# Mutating a helical minibinder against a bacterial DUF2200 domain-containing protein

Target sequence: MARHRIFSTAVASVYPHYVAKAERKGRSRREVDEVICWLTGYDEAGLADVIARQVDLETFFAQAPRVNPNAALITGVICGYRVEEIEDPLMQQIRWMDKLVDEVARGKKMTSILRSGTPGAPAGTSSPPPSD

Starting binder, 69 residues: DMFEIMEEFFEELDKADNVEEKYRIYDRYKEIAKRRIRAAAGLSEEEAESSIDSFTDEMRIMFKEYLRQ

Backbone model:
Amino acid sequence: MARHRIFSTAVASVYPHYVAKAERKGRSRREVDEVICWLTGYDEAGLADVIARQVDLETFFAQAPRVNPNAALITGVICGYRVEEIEDPLMQQIRWMDKLVDEVARGKKMTSILRSGTPGAPAGTSSPPPSD
Amino acid sequence: DMFEIMEEFFEELDKADNVEEKYRIYDRYKEIAKRRIRAAAGLSEEEAESSIDSFTDEMRIMFKEYLRQ
Repeated sequence: MARHRIFSTAVASVYPHYVAKAERKGRSRREVDEVICWLTGYDEAGLADVIARQVDLETFFAQAPRVNPNAALITGVICGYRVEEIEDPLMQQIRWMDKLVDEVARGKKMTSILRSGTPGAPAGTSSPPPSD
Repeated sequence: DMFEIMEEFFEELDKADNVEEKYRIYDRYKEIAKRRIRAAAGLSEEEAESSIDSFTDEMRIMFKEYLRQ
């Protein structure tokens, strides 16, 4: 896969834009931090360290303590990509992060943004669970 | 595809002789991307707006970094 330029972009370069996007819509930096930490397993101190050290997006996700398995429940379009259809794992993780921040900025409830449930629900649902 | 639009943008930036031309290329590719996103089948107005906002933010971030070099 050809390497996207965003992979070598620092988290510190993206993060202020995420915060500004959320704050323009009356949401908070704390909510931006919460979705990033939920996605990646970093805590607040770890995220702050990544930003202070100018860690790029590729390294950020490669060193993530635990990418949330419920990220697989994230669907929809961001940046012109349908996130569930992205084949490159790193691109998908970056677009997951973009999608979550966009949902914060769009006013969705945090309980809806931070997916809970069973990852990997079938695409194009072929049968509902027990209709007996 | 949006990956290709971003790659073409940087290829065109590398050909530019001065910063004024680089800003014209930036404005042109921003419009190309908006048109591509709006042309995608099956997007609601809200989905298109979100994608345009997010893509153009990413483009702006990378463009500003490009100019610092």

The site on the DUF2200 protein combined a loop, V77 to Y81, with helical surfaces bearing H17, K21, R95, D102 and R106, and an N-terminal patch around R5 and I6. The starting binder lay against it mainly through helix 3, with further contacts from helix 1. Every binding outcome here was calculated from a predicted structure, and nothing was measured. Each mutant was made from the current lead, the best design up to that point.

## Helix 3 and the surface around target K21

D53S with M62R, both in helix 3, was strongly disfavored by the calculation. Binder D53 had formed a salt bridge with target R106, and binder M62 had rested on target R5 and I6. The mutant could not be placed reliably on the target, so its contacts were unknown. An arginine beside target R5 may have been repelled, but the two mutations were not separated.

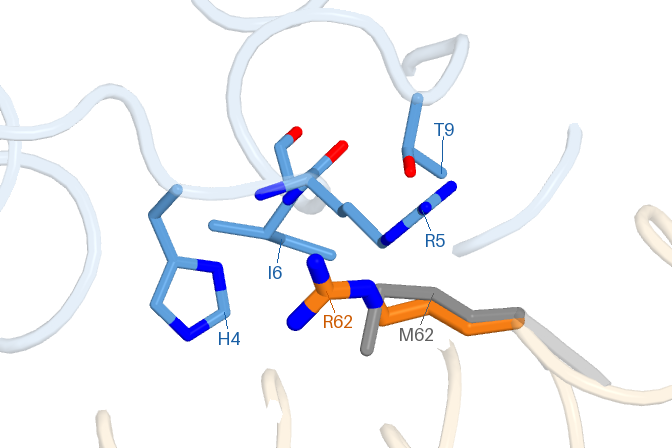
M62R overlaid on the earlier design's pose near target H4, R5, I6 and T9, with the old side chain gray, the new one orange and target residues blue. Throughout, dashed lines are the polar contacts of just the one model drawn; some don't hold up in repeat predictions, and the text doesn't count them.

S54F, in helix 3, produced a large increase in predicted affinity. The serine had hydrogen-bonded to target K21 and touched I78. The phenylalanine reached across target Y18, K21, I78, D98, V101 and D102, probably filling a hollow lined by nonpolar groups and the carbon portions of charged side chains. Nearby, binder E46 replaced D53 as the salt-bridge partner of target R106. This mutant became the current lead.

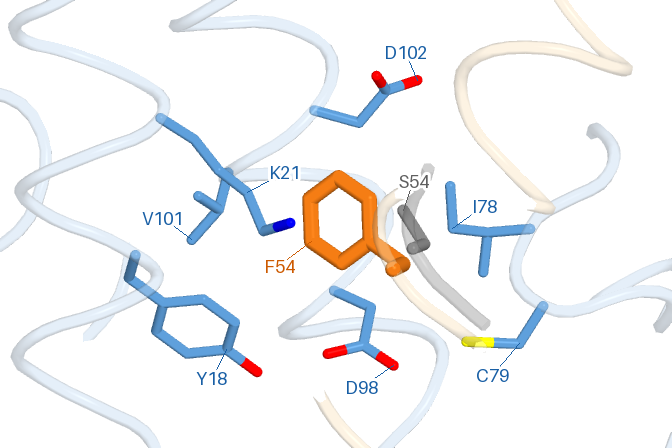
S54F among target Y18, K21, I78, D98, V101 and D102.

F10L in helix 1, combined with F54N, sharply decreased predicted affinity. Leucine still lay against target R5, as F10 had. Asparagine hydrogen-bonded to target K21 and D102 but kept only I78 of the ring's packing partners, and binder D53 lost its salt bridges to target K21 and R24. Removal of the ring at 54 seemed the likelier cause, although this pair alone could not establish that.

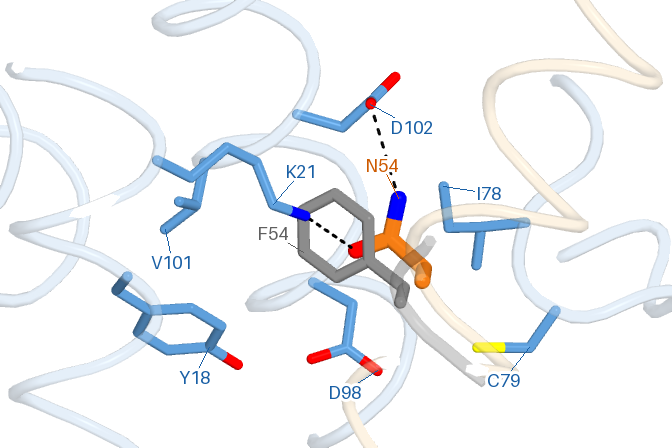
F54N beside target Y18, K21, I78, V101 and D102.

## The start of helix 3 and target R106

E46Q left predicted affinity about the same. The glutamate's salt bridge to target R106 gave way to hydrogen bonds with that residue, and packing against it persisted. A negative charge appeared unnecessary here, and the current lead stayed as it was.

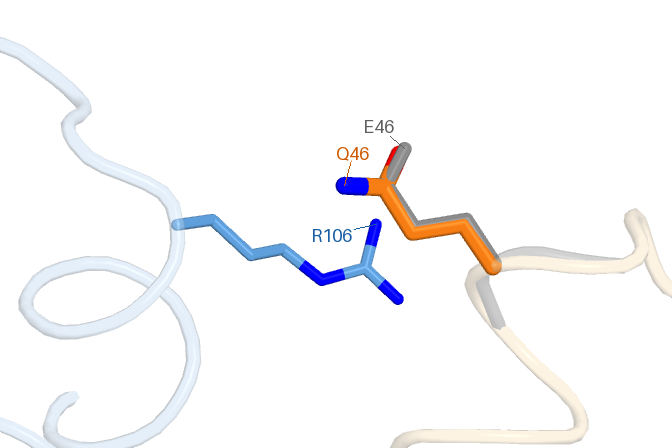
E46Q next to target R106.

E46D also made no appreciable difference to the calculation. The shorter acid gave up the salt bridge and packing with target R106, leaving a backbone hydrogen bond. Together with E46Q, this suggested that the ion pair contributed little, as is common when water can reach both charges.

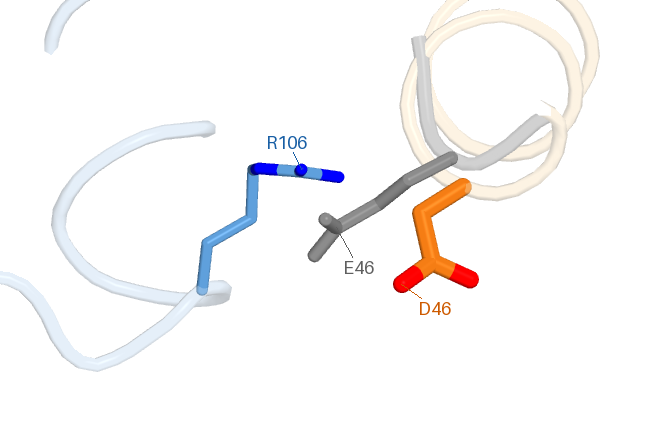
E46D next to target R106.

## The target's N-terminal region

D57S with I61Y, farther along helix 3, was heavily disfavored by the calculation. Binder D57 had touched target H17 and paired with target K21, whereas serine found no lasting partner. Binder I61 had fitted against target S13, V14 and H17; tyrosine instead met target T9 and S13, hydrogen-bonding to the latter. The lost salt bridge, the displaced packing or both could have been responsible.

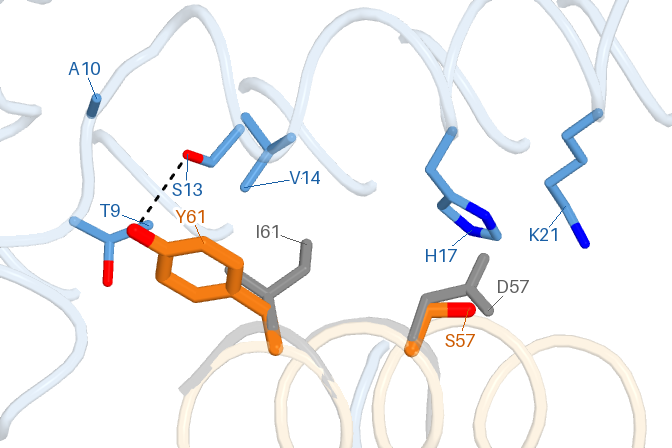
I61Y and D57S with target T9, S13, V14, H17 and K21.

With F10W in helix 1, predicted affinity was essentially unchanged. Both rings lay against target R5, and the larger indole picked up no new partner. The current lead kept its phenylalanine.

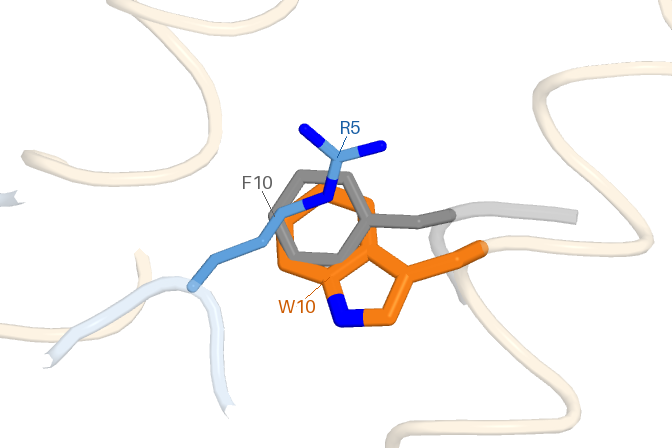
F10W beside target R5.

## The target loop from V77 to Y81

S51Y, in helix 3, caused a large decrease in predicted affinity. The serine had hydrogen-bonded to the backbone of target C79 and G80. Tyrosine lay against both but kept only the bond to C79. Binder M2 also lost contact with target G80 and Y81, and binder F54 with target V101. The ring was probably too bulky for a spot where helix and loop approached so closely.

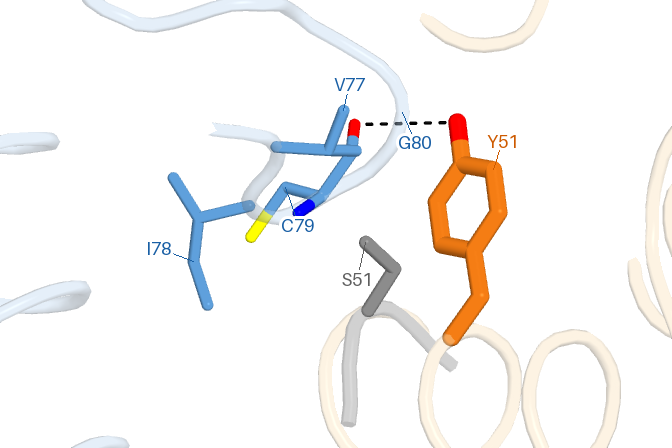
S51Y against target V77, I78, C79 and G80.

L43H, in the binder loop before helix 3, was neither favored nor disfavored by the calculation. Leucine had touched target V77, while histidine made no consistent contact. That hydrophobic contact seemed dispensable, and the mutation was not kept.

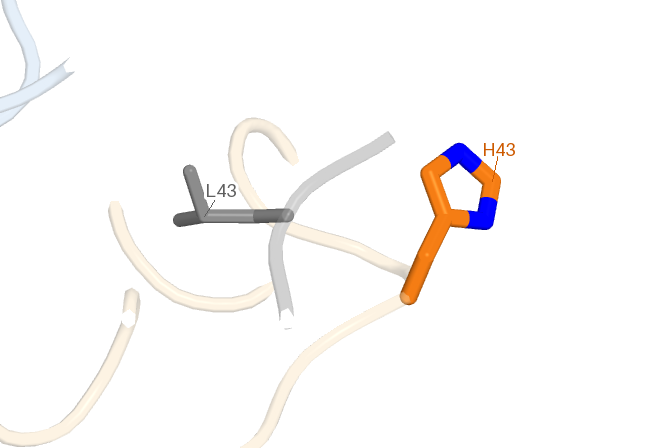
L43H, with the old binder overlaid on the new pose and no target residue near enough to draw.

S51M with E58D decreased predicted affinity. Methionine spread over target V77, C79 and G80 but lacked the serine's hydrogen bonds to the loop backbone. Aspartate at 58, also in helix 3, reproduced the glutamate's contacts: packing with target I6, a salt bridge to R95 and proximity to the like-charged D98. The contacts therefore pointed toward position 51, although neither mutation was tested alone.

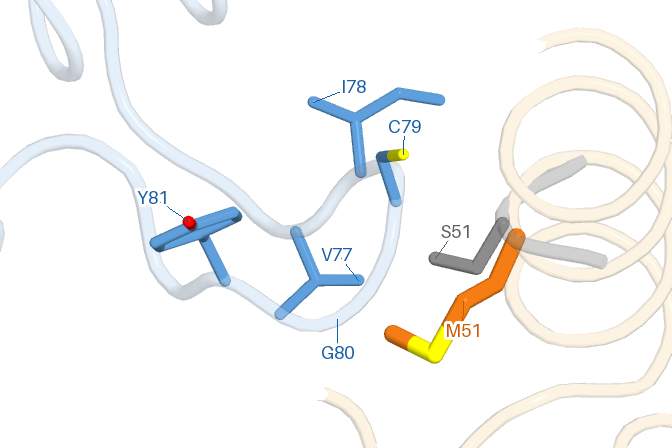
S51M along the target loop from V77 to Y81.

F3I, near the start of helix 1, had little effect on predicted affinity. Phenylalanine had leaned on target H4, whereas isoleucine only grazed target Y81. Aromatic packing at this end of the binder apparently added little.

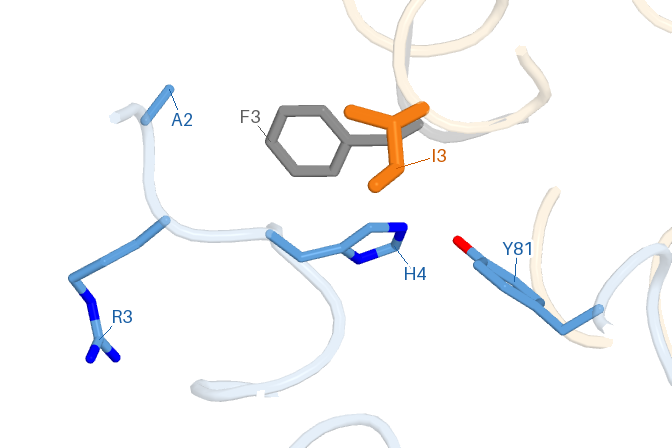
F3I near target A2, R3, H4 and Y81.

Under M2I, one residue earlier, predicted affinity held steady. Methionine had covered target G80 and Y81, and the shorter, branched isoleucine reached only G80. A nonpolar contact with that glycine may have been sufficient. The current lead still carried S54F alone.

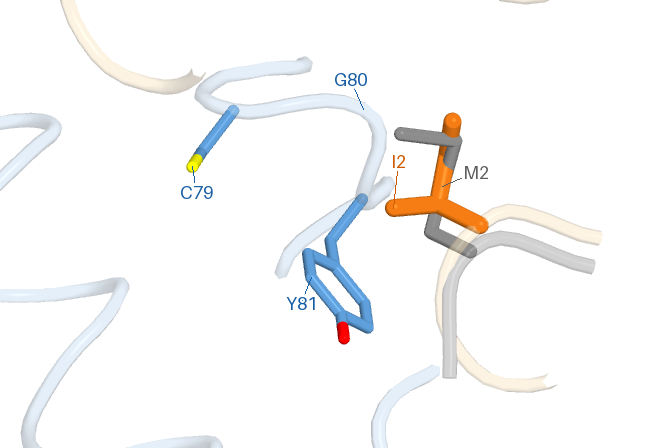
M2I beside target C79, G80 and Y81.

A16V with F55Y increased predicted affinity. Binder position 16 lay in a loop and had no persistent target contact as either alanine or valine. In helix 3, tyrosine 55 rested on target C79 just as phenylalanine had, while binder R60 gained a hydrogen bond to target H17. The contacts at the mutated positions did not explain the gain, and neither mutation could be credited separately. Both joined S54F in the current lead.

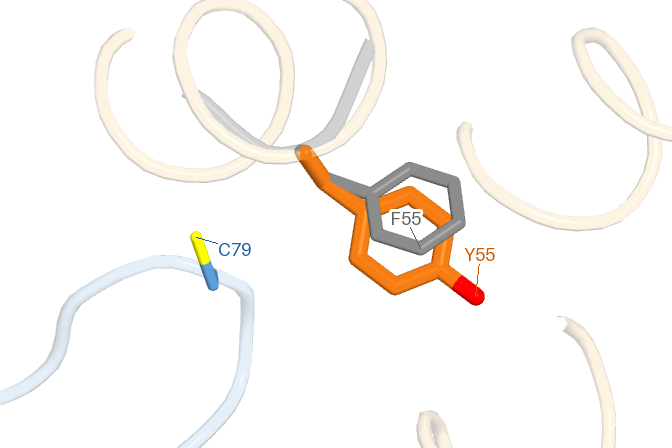
F55Y against target C79.

## Between the target loop and the D102 helix

F3D with S50Y was disfavored by the calculation. Aspartate left target H4 for side-chain contacts with target Y81, keeping the backbone hydrogen bond there. In helix 3, serine 50 had hydrogen-bonded to target D102; tyrosine traded that bond for packing along target D102, A105 and R106. The cost could have come from that trade or from partly shielding the new charge at position 3 from water.

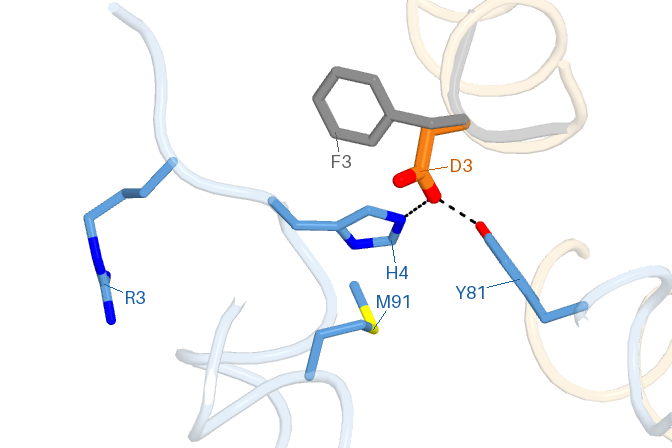
F3D near target R3, H4, Y81 and M91.

F54A lowered predicted affinity. Of the target surface that the ring had covered, from Y18 and K21 across to V101 and D102, the methyl group reached only I78. Binder D53 also lost its salt bridges to target K21 and R24. This suggested that the ring both filled space and helped hold its neighbor in position.

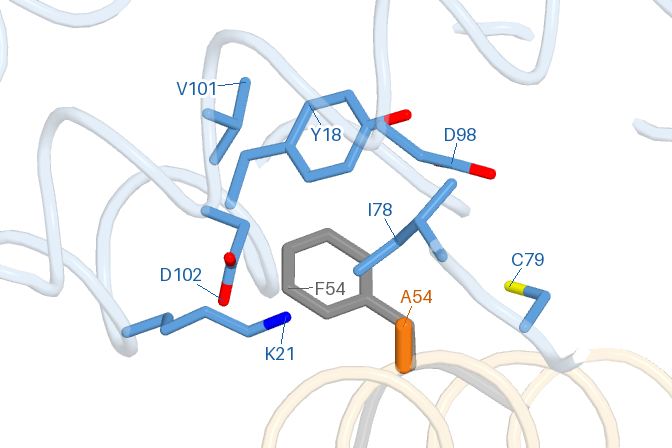
F54A among target Y18, K21, I78, D98, V101 and D102.

For F10Y with S51A, predicted affinity fell steeply. Tyrosine preserved the contact with target R5. Alanine touched target I78 but, having no hydroxyl, lost the hydrogen bonds to the backbone of target C79 and G80. Since position 10 had tolerated tryptophan, S51A was the more plausible cause, though unproven. If so, small size alone was not enough at position 51.

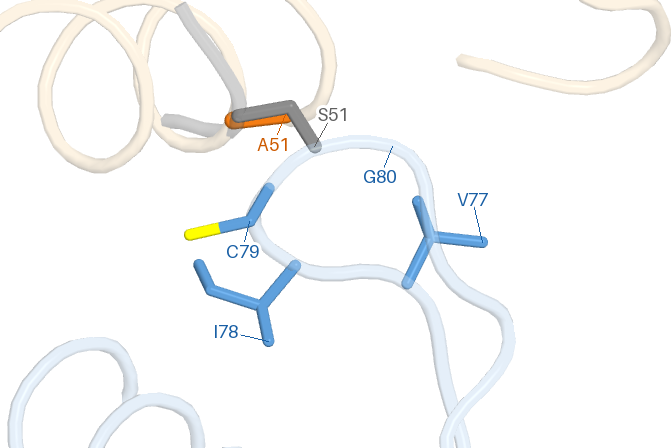
S51A beside target V77, I78, C79 and G80.

M2E was disfavored by the calculation. Glutamate stayed against target Y81 and made a backbone hydrogen bond with it, but lost the contact with target G80 that both methionine and isoleucine had made. This face of the loop seemed to suit a nonpolar side chain better than a carboxylate.

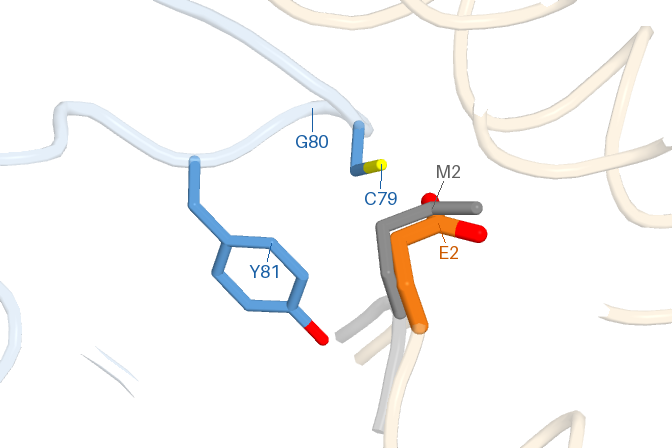
M2E beside target C79, G80 and Y81.

F3Y with E46D left predicted affinity level with that of the current lead and was not carried forward. Tyrosine remained on target H4, without the backbone hydrogen bond to target Y81. Aspartate again exchanged the salt bridge with target R106 for a backbone hydrogen bond, and binder S50 gained a hydrogen bond to that arginine. The result agreed with the tolerance shown by the earlier single mutations at both positions.

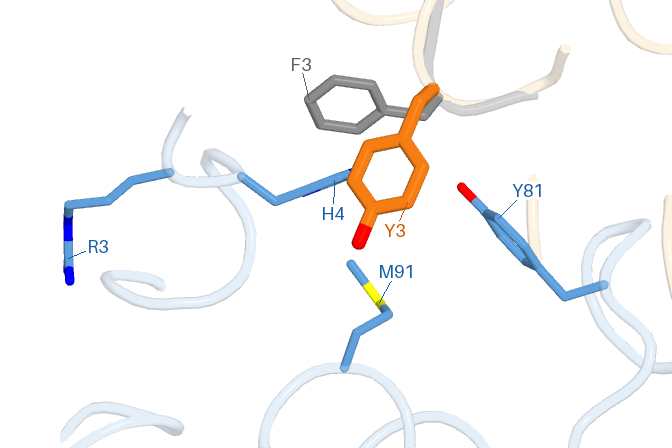
F3Y near target R3, H4, Y81 and M91.

F54N on its own greatly decreased predicted affinity. Asparagine again hydrogen-bonded to target K21 and D102 while its packing shrank to target I78. Salt bridges from binder D53 to target K21 and from binder E46 to target R106 disappeared as well. The mutation thus caused a large predicted loss without F10L, presumably because polar bonds could not replace the surface buried by the ring.

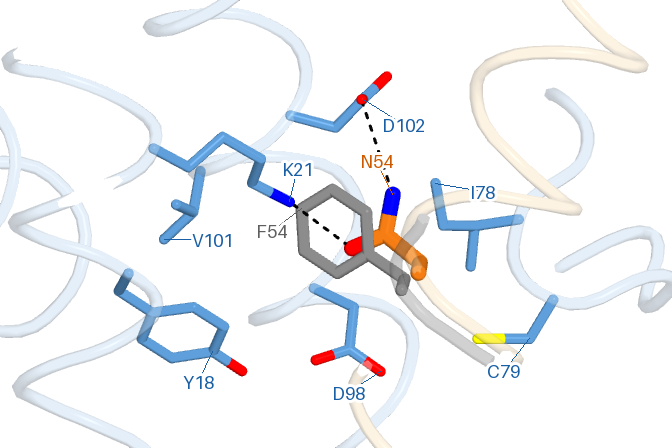
F54N among target Y18, K21, I78, D98, V101 and D102.

## The whole interface

The best design carried A16V, S54F and F55Y. The calculation strongly favored it over the starting binder, and its interface was predicted with confidence.

Final binder: DMFEIMEEFFEELDKVDNVEEKYRIYDRYKEIAKRRIRAAAGLSEEEAESSIDFYTDEMRIMFKEYLRQ

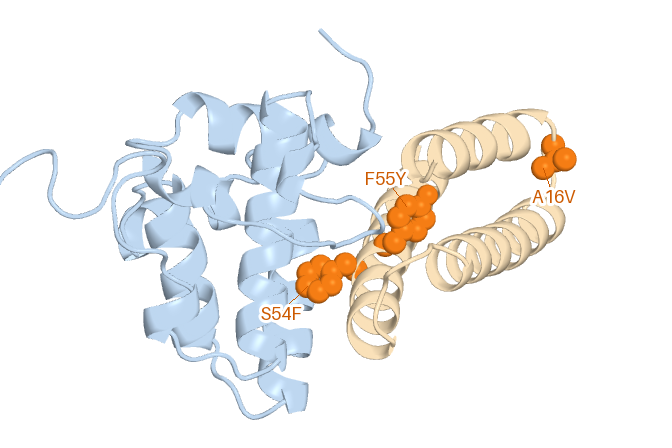
The final complex, with the target pale blue, the binder pale orange and the side chains of A16V, S54F and F55Y as orange spheres.

The predictions favored a binder anchored through helix 3. The clearest preference was for phenylalanine at binder position 54, set among target Y18, K21, I78 and V101, over alanine or asparagine. At binder position 51 they favored serine, which was small and able to hydrogen-bond to the backbone of target C79 and G80. Binder position 2 did best with a nonpolar side chain over target G80. Tyrosine at 55 and valine at 16 were favored as a pair.

Binder S50, D53, D57, I61 and M62 were changed only in disfavored double mutants, so the case for keeping them was less direct: a hydroxyl for target D102, acids near target K21 and R24, and aliphatic side chains against target V14, H17 and I6. Binder positions 3, 10, 43 and 46 accepted some substitutions without predicted gain. The changes to avoid, according to the predictions, were a small or polar residue at 54, added bulk or probably loss of the hydroxyl at 51, and an acid at 2.